A tyrosine, set in a helix beside a tryptophan, marks this site on a Rha family transcriptional regulator. The binder is a nanobody, numbered sequentially along its chain rather than by an antibody scheme.

Target: MKALNKAIKAAGSARALALKLGVSPMTVSYWQSRSSGVVPAERVISIFQITGVTPHELRPDLYPSPSDGVADVKQL

Starting nanobody: QVQLVESGGGLVQPGGRLRLSCAASGFTSSIVIMQWYRQSPGTERELVAAILIDDGNTDYGDSVKGRFTISRDNAKTTVYLEMNSLKPEDTATYYCSAETPLSTYWGRGTQVTVSS

The two are predicted to dock like this:
């Protein structure tokens, strides 16, 4: 929940985040309301690149260390 | 195994119509959103249309509004993209995507070519 809210704030709005990610605003609204702020694994790096919110913050189950996914953000 | 299988692509003349289908199978988690993206060589993937599976709410890319319609079957396992008034700039590989709460899945794509 906290990480998604940080990402939305950094992007300016949920709509702005959706536009930058290339997804429908319905997708971001779903993450907020029905997914408890959990984003799909495949969106983590893109959200990090757009907002600076780290992979560890977004999906700590996949990126258990604070530096996981940070230094090698060149592949998508 | 999770699968998304697109079909219905092909060669069509400008002004023509096509209907794409995407069949989802093997999902153990609920599919929340299904989507169509497209990509031409040298460009980034572009959202074409999205549908919330449970309530049927839809969204469309600006370039296709009024020409394309996304829908789903009664069983909520297949989505369709009705493409009308096709233009050469609609030429692309069209990809089906499905999102569950934890993951995003992609099909292999189907080619749509709009040319005289």
């Amino acid at each position: 929940m906290k990480a998604l809210n940080k990402a939305i704030k950094a992007a300016g709005s949920a709509r702005a985040l959706a536009l930058k990610l290339g997804v429908s605003p319905m997708t971001v609204s779903y993450w907020q309301s029905r997914s408890s702020g959990v984003v799909p694994a495949e969106r983590v790096i893109s959200i990090f690149q757009i907002t600076g919110v780290t992979p560890h913050e977004l999906r700590p189950d996949l990126y258990p260390s604070p530096s996981d996914g940070v230094a090698d953000v060149k592949q998508l | 195994q999770v699968q998304l299988v697109e079909s219905g692509g092909g060669l069509v003349q400008p002004g023509g119509r096509l209907r794409l289908s995407c069949a989802a199978s093997g999902f153990t988690s609920s599919i929340v959103i299904m989507q169509w993206y497209r990509q031409s060589p040298g460009t980034e993937r572009e959202l074409v249309a999205a549908i919330l599976i449970d309530d049927g709410n839809t969204d469309y890319g600006d370039s296709v509004k009024g020409r394309f319609t996304i829908s789903r079957d009664n069983a909520k396992t297949t989505v369709y993209l009705e493409m009308n008034s096709l233009k050469p700039e609609d030429t692309a590989t069209y990809y089906c995507s499905a999102e569950t709460p934890l993951s995003t899945y992609w099909g292999r794509g189907t080619q749509v070519t709009v040319s005289s």

All structures and shifts in binding here are computed, and none is checked by measurement. Each step alters the incumbent, the best design so far.

## Step 1

Problem: How does S to P at position 103 fare, where CDR3 grazes target P40 and E42?

Solution: The swap is predicted to be damaging. No reliable pose emerges, perhaps because proline constrains the backbone between two residues that hydrogen-bond to the target.

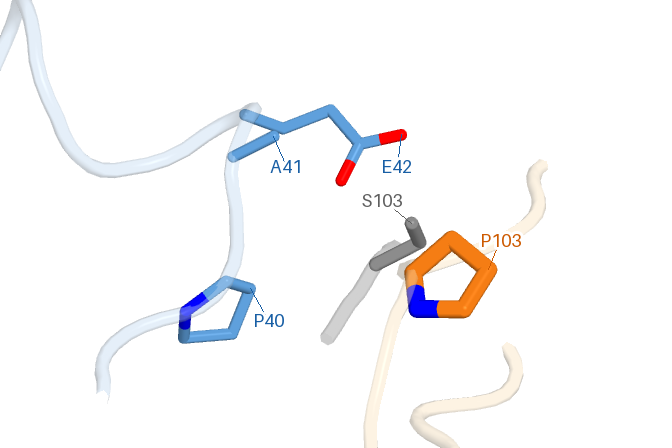
S to P at position 103 near target P40, A41 and E42, with the old side chain gray, the new orange and the target blue. These views use one predicted model apiece and draw its polar contacts as dashes; the text counts only contacts that most of the models share.

## Step 2

Problem: Binder P101 brushes target Y30, S35 and V38 through P40. What about P to F at position 101?

Solution: This is predicted to be damaging, leaving the pose uncertain. Proline may help shape CDR3.

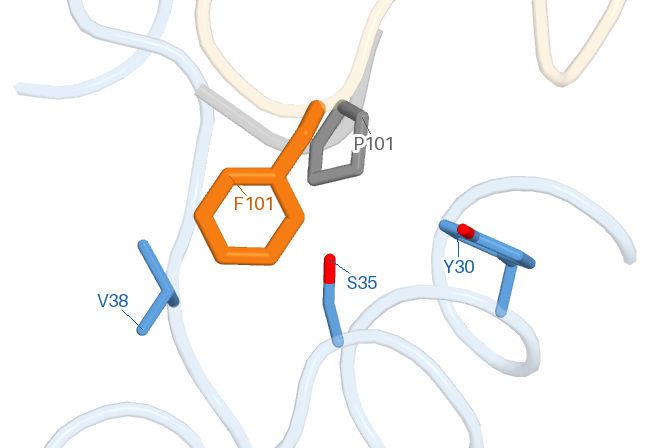
P to F at position 101, with target Y30, S35 and V38.

## Step 3

Problem: Binder S103 grazes target P40 and E42, while T104 packs against E42 and hydrogen-bonds to it through its backbone. What follows S to L at position 103 with T to R at position 104?

Solution: The pair is predicted to be damaging and yields no dependable pose. Arginine might repel target R43, but neither swap is isolated.

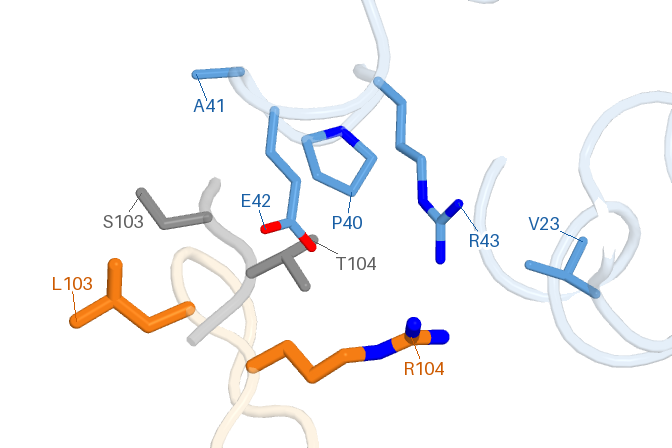
Swaps to L103 and R104, with target P40, E42 and R43.

## Step 4

Problem: What does T to A at position 104 do to those contacts with target E42?

Solution: It is predicted to be advantageous, and A104 is carried forward. The backbone bond survives, and binder W106 now packs against E42. Binder I33 reaches target Y30, and binder E99 hydrogen-bonds to target W31. Removing the polar, branched side chain may let CDR3 settle.

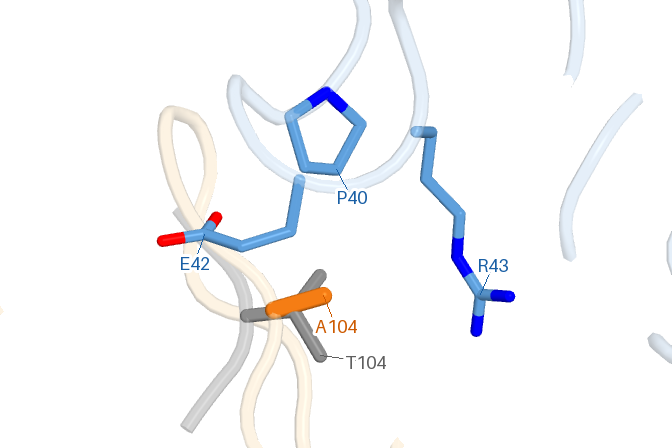
T to A at position 104, with target P40, E42 and R43.

## Step 5

Problem: In CDR2, D59 hydrogen-bonds to target S24 and rests against M26. What happens with D to N at position 59?

Solution: The swap is predicted to be tolerated, leaving the incumbent in place. Asparagine touches both residues without the hydrogen bond, so neither bond nor charge seems essential.

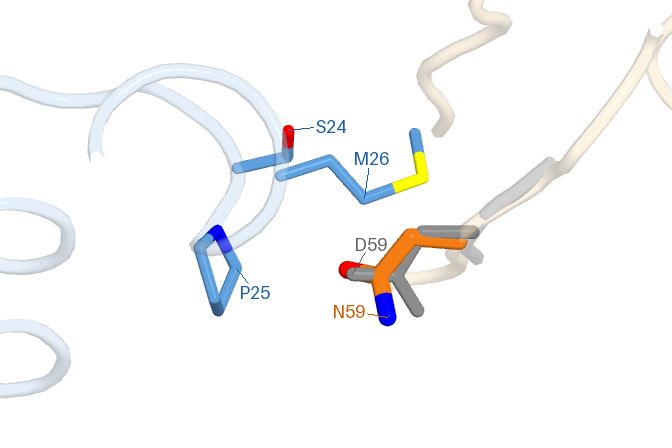
D to N at position 59, with target S24, P25 and M26.

## Step 6

Problem: Binder E99 bonds to target W31 and forms a salt bridge with R43. How does E to M at position 99 compare?

Solution: It is predicted to be severely damaging, with no trustworthy pose. Methionine lacks the carboxylate that probably anchors CDR3 to both partners.

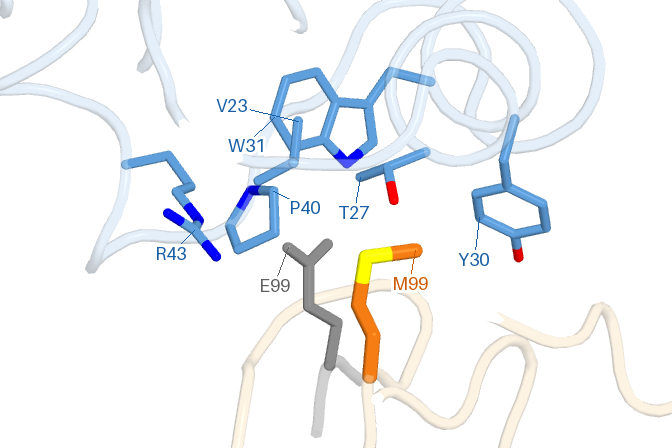
E to M at position 99, with target T27, W31 and R43.

## Step 7

Problem: In CDR1, V32 leans on target Y30. What comes of V to G at position 32?

Solution: Glycine is predicted to be advantageous and joins the incumbent. It scarcely meets Y30, but binder A104 now packs against target E42. Less bulk may let the nanobody seat better.

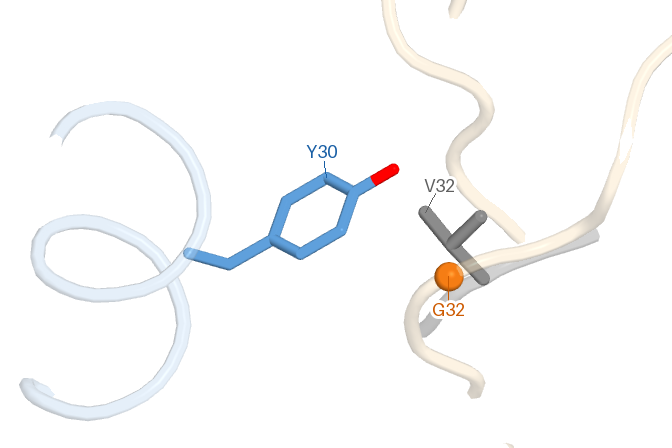
V to G at position 32, with target Y30.

## Step 8

Problem: Binder A104 has a backbone bond and packing with target E42. What about A to N at position 104?

Solution: This is predicted to be damaging. The bond remains, but both position 104 and binder W106 lose their packing against E42, despite new contacts elsewhere. A polar side chain may suit this spot poorly.

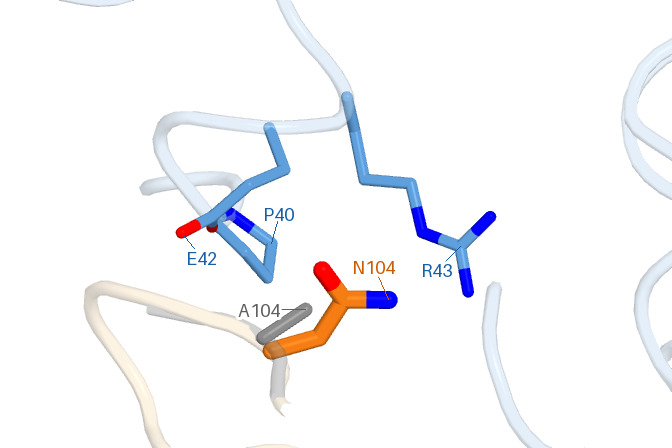
A to N at position 104, with target P40, E42 and R43.

## Step 9

Problem: Binder D55 forms a salt bridge with target R34. What does D to E at position 55 change?

Solution: The longer acid is predicted to be tolerated but is not adopted. The bridge persists, probably because both side chains are flexible, though binder W106 leaves target E42.

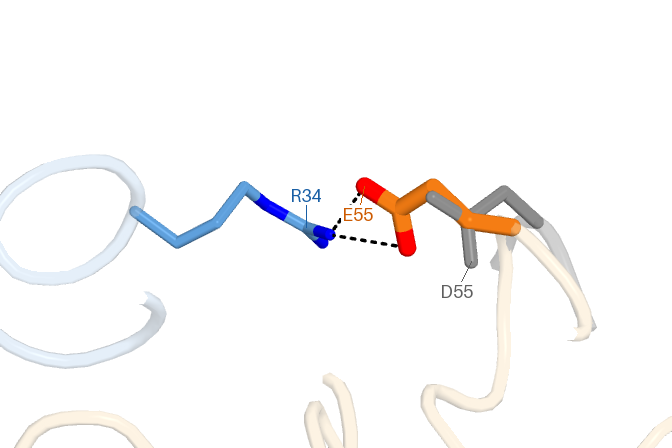
D to E at position 55, with target R34.

## Step 10

Problem: Binder P101 skims target Y30, S35 and V38 through P40, and the L102 backbone bonds to target A41 and R59. What follows P to V at position 101 with L to S at position 102?

Solution: Together they are predicted to be damaging. Both bonds remain and valine packs against target S35, while binder W106 loses target E42. Lost rigidity or lost leucine bulk could be responsible.

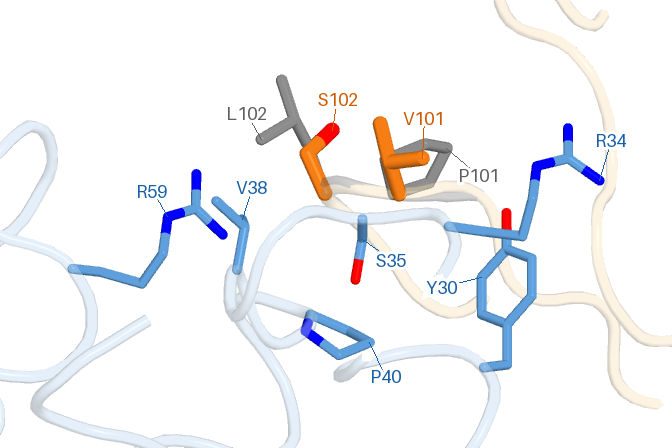
Swaps to V101 and S102, with target S35, P40 and R59.

## Step 11

Problem: Binder L52 lies against target M26 and Y30. How does L to I at position 52 fare?

Solution: Isoleucine is predicted to be tolerated, and the incumbent stands. Both contacts persist, suggesting that this hydrophobic patch accepts either shape.

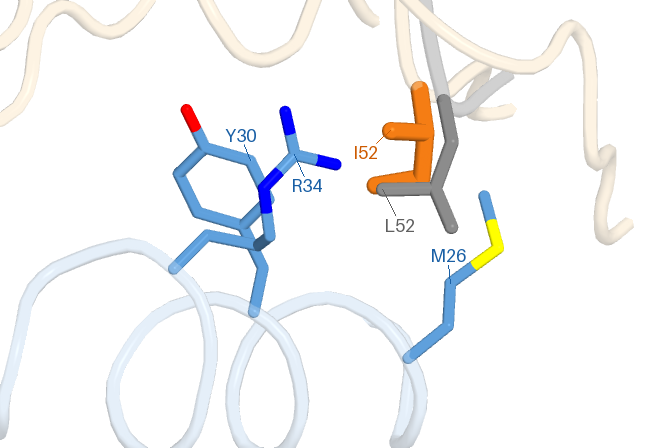
L to I at position 52, with target M26, Y30 and R34.

## Step 12

Problem: Binder T100 lightly touches target Y30 and P40. What about T to F at position 100?

Solution: The swap is predicted to be damaging. The ring adds no packing and seems to shift the nanobody. Binder Q35 gains hydrogen bonds, but E99 loses target W31, L52 loses target M26, and binder R45 approaches the like-charged target R43.

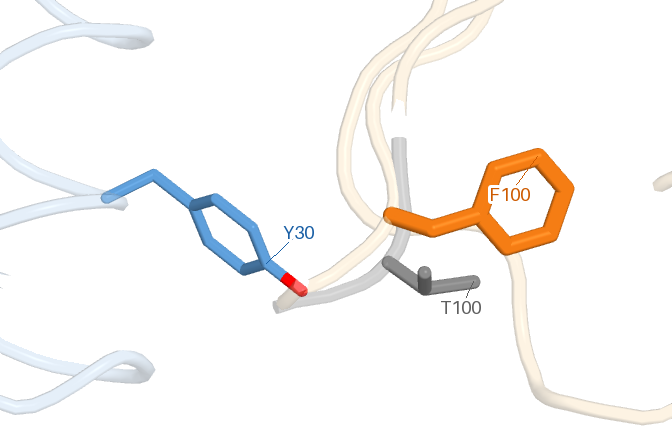
T to F at position 100, with target Y30.

## Step 13

Problem: With binder E99 bonded to target W31 and R43, what does E to R at position 99 do?

Solution: Reversing the charge is predicted to be highly damaging, and no credible pose results. As with methionine, the carboxylate is gone, and repulsion from R43 may add to the cost.

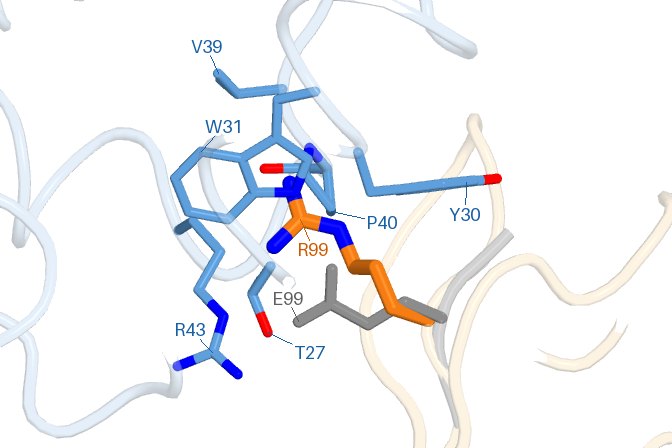
E to R at position 99, laid onto the earlier design's pose, with target W31 and R43.

## Step 14

Problem: Binder G32 only grazes target Y30. What happens with G to L at position 32?

Solution: Leucine is predicted to be very damaging, leaving the pose unresolved. The order of glycine, then valine, then leucine suggests little room beside Y30.

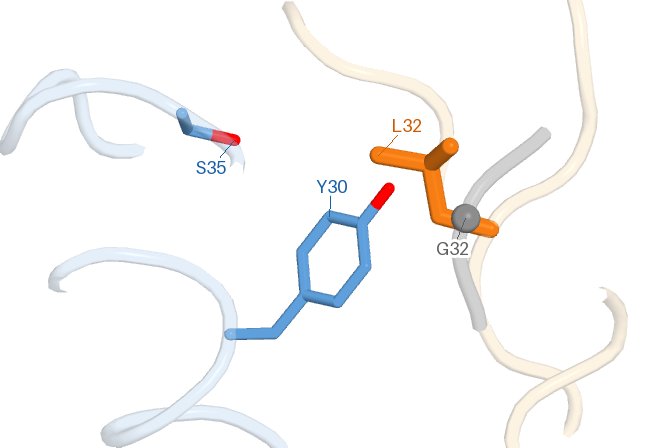
G to L at position 32, with target Y30 and S35.

## Step 15

Problem: Binder S103 brushes target P40, A41 and E42. How does S to H at position 103 compare?

Solution: It is predicted to be advantageous, giving a new incumbent. Histidine hydrogen-bonds to E42 and packs against it, though binder A104 stops packing there. The ring probably reaches surface that serine cannot.

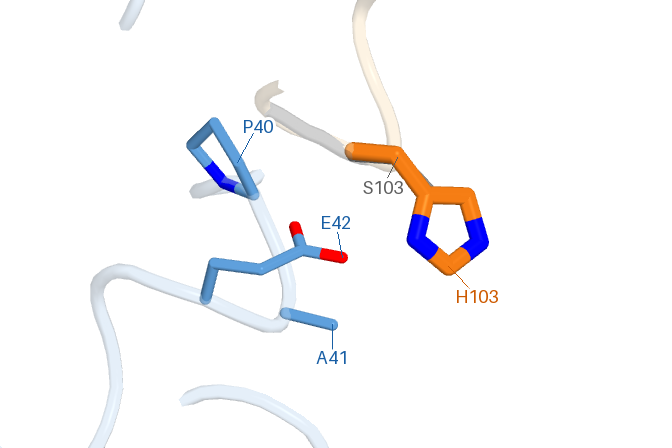
S to H at position 103, with target P40, A41 and E42.

## Step 16

Problem: Binder H103 packs against and bonds to target E42, which the A104 backbone also holds. What follows H to Y at position 103 with A to L at position 104?

Solution: The combination is predicted to be advantageous, and both swaps are kept. Tyrosine gives up the hydrogen bond but covers target A41 and E42. Leucine keeps the backbone bond and packs against target E42 and R43, which binder W106 leaves. Broader packing may explain the gain, but neither swap can be credited alone.

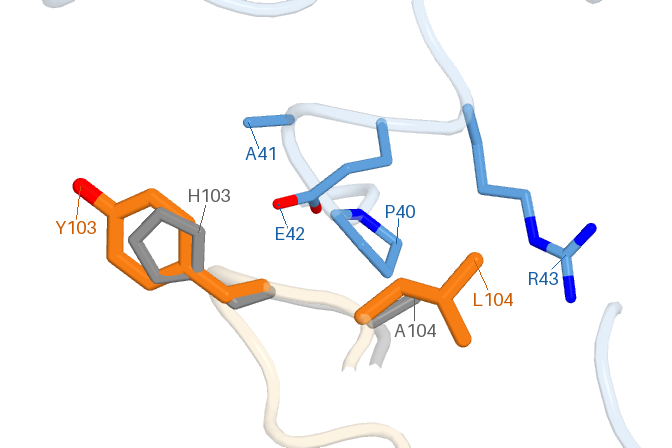
Swaps to Y103 and L104, with target A41, E42 and R43.

## Step 17

Problem: Binder L52 still meets target M26 and Y30. What about L to V at position 52?

Solution: Valine is predicted to be tolerated, so leucine stays. Both contacts survive, suggesting that a smaller hydrophobic group suffices.

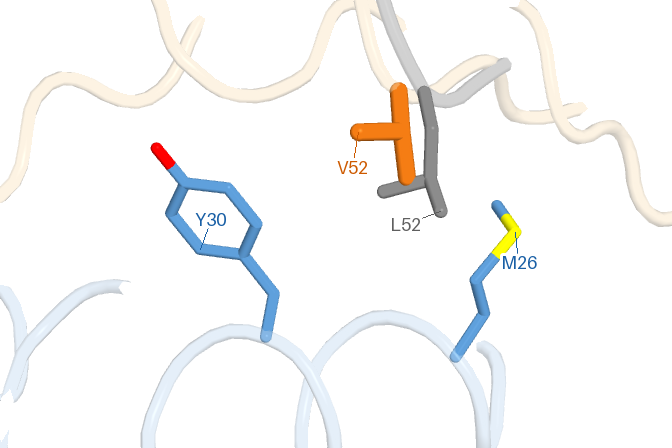
L to V at position 52, with target M26 and Y30.

## What the target wants

The best design comes from step 16 and carries G32, Y103 and L104. It has a confidently modelled interface and is predicted to bind far better than the start.

Final nanobody: QVQLVESGGGLVQPGGRLRLSCAASGFTSSIGIMQWYRQSPGTERELVAAILIDDGNTDYGDSVKGRFTISRDNAKTTVYLEMNSLKPEDTATYYCSAETPLYLYWGRGTQVTVSS

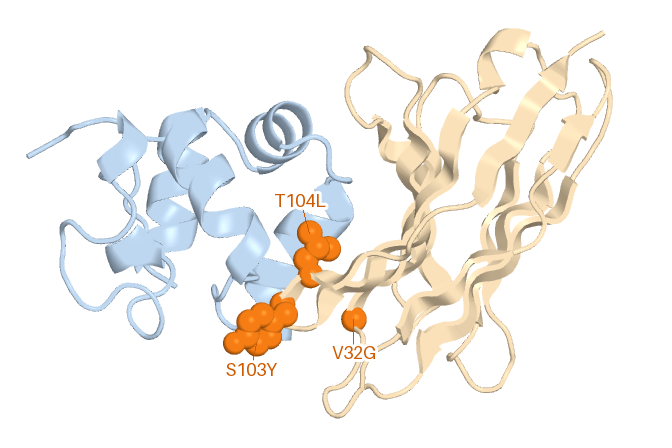
The final complex, with the target pale blue, the binder pale orange and changed side chains as orange spheres.

The predictions favor glutamate at binder position 99, facing target W31 and R43, and a CDR3 backbone at 102 and 104 that bonds to target A41, R59 and E42. They favor a ring such as histidine or tyrosine at 103, and a nonpolar residue at 104: alanine, or leucine alongside Y103.

Around target Y30, the preference is for glycine at binder position 32 and leucine, isoleucine or valine at 52. Binder I33 adds packing and D54 pairs with target R34, though neither is varied. Position 55 accepts either acid, and 59 accepts aspartate or asparagine.

The predictions disfavor losing the acid at 99, bulk at 32, phenylalanine at 100 or 101, proline at 103 and asparagine at 104.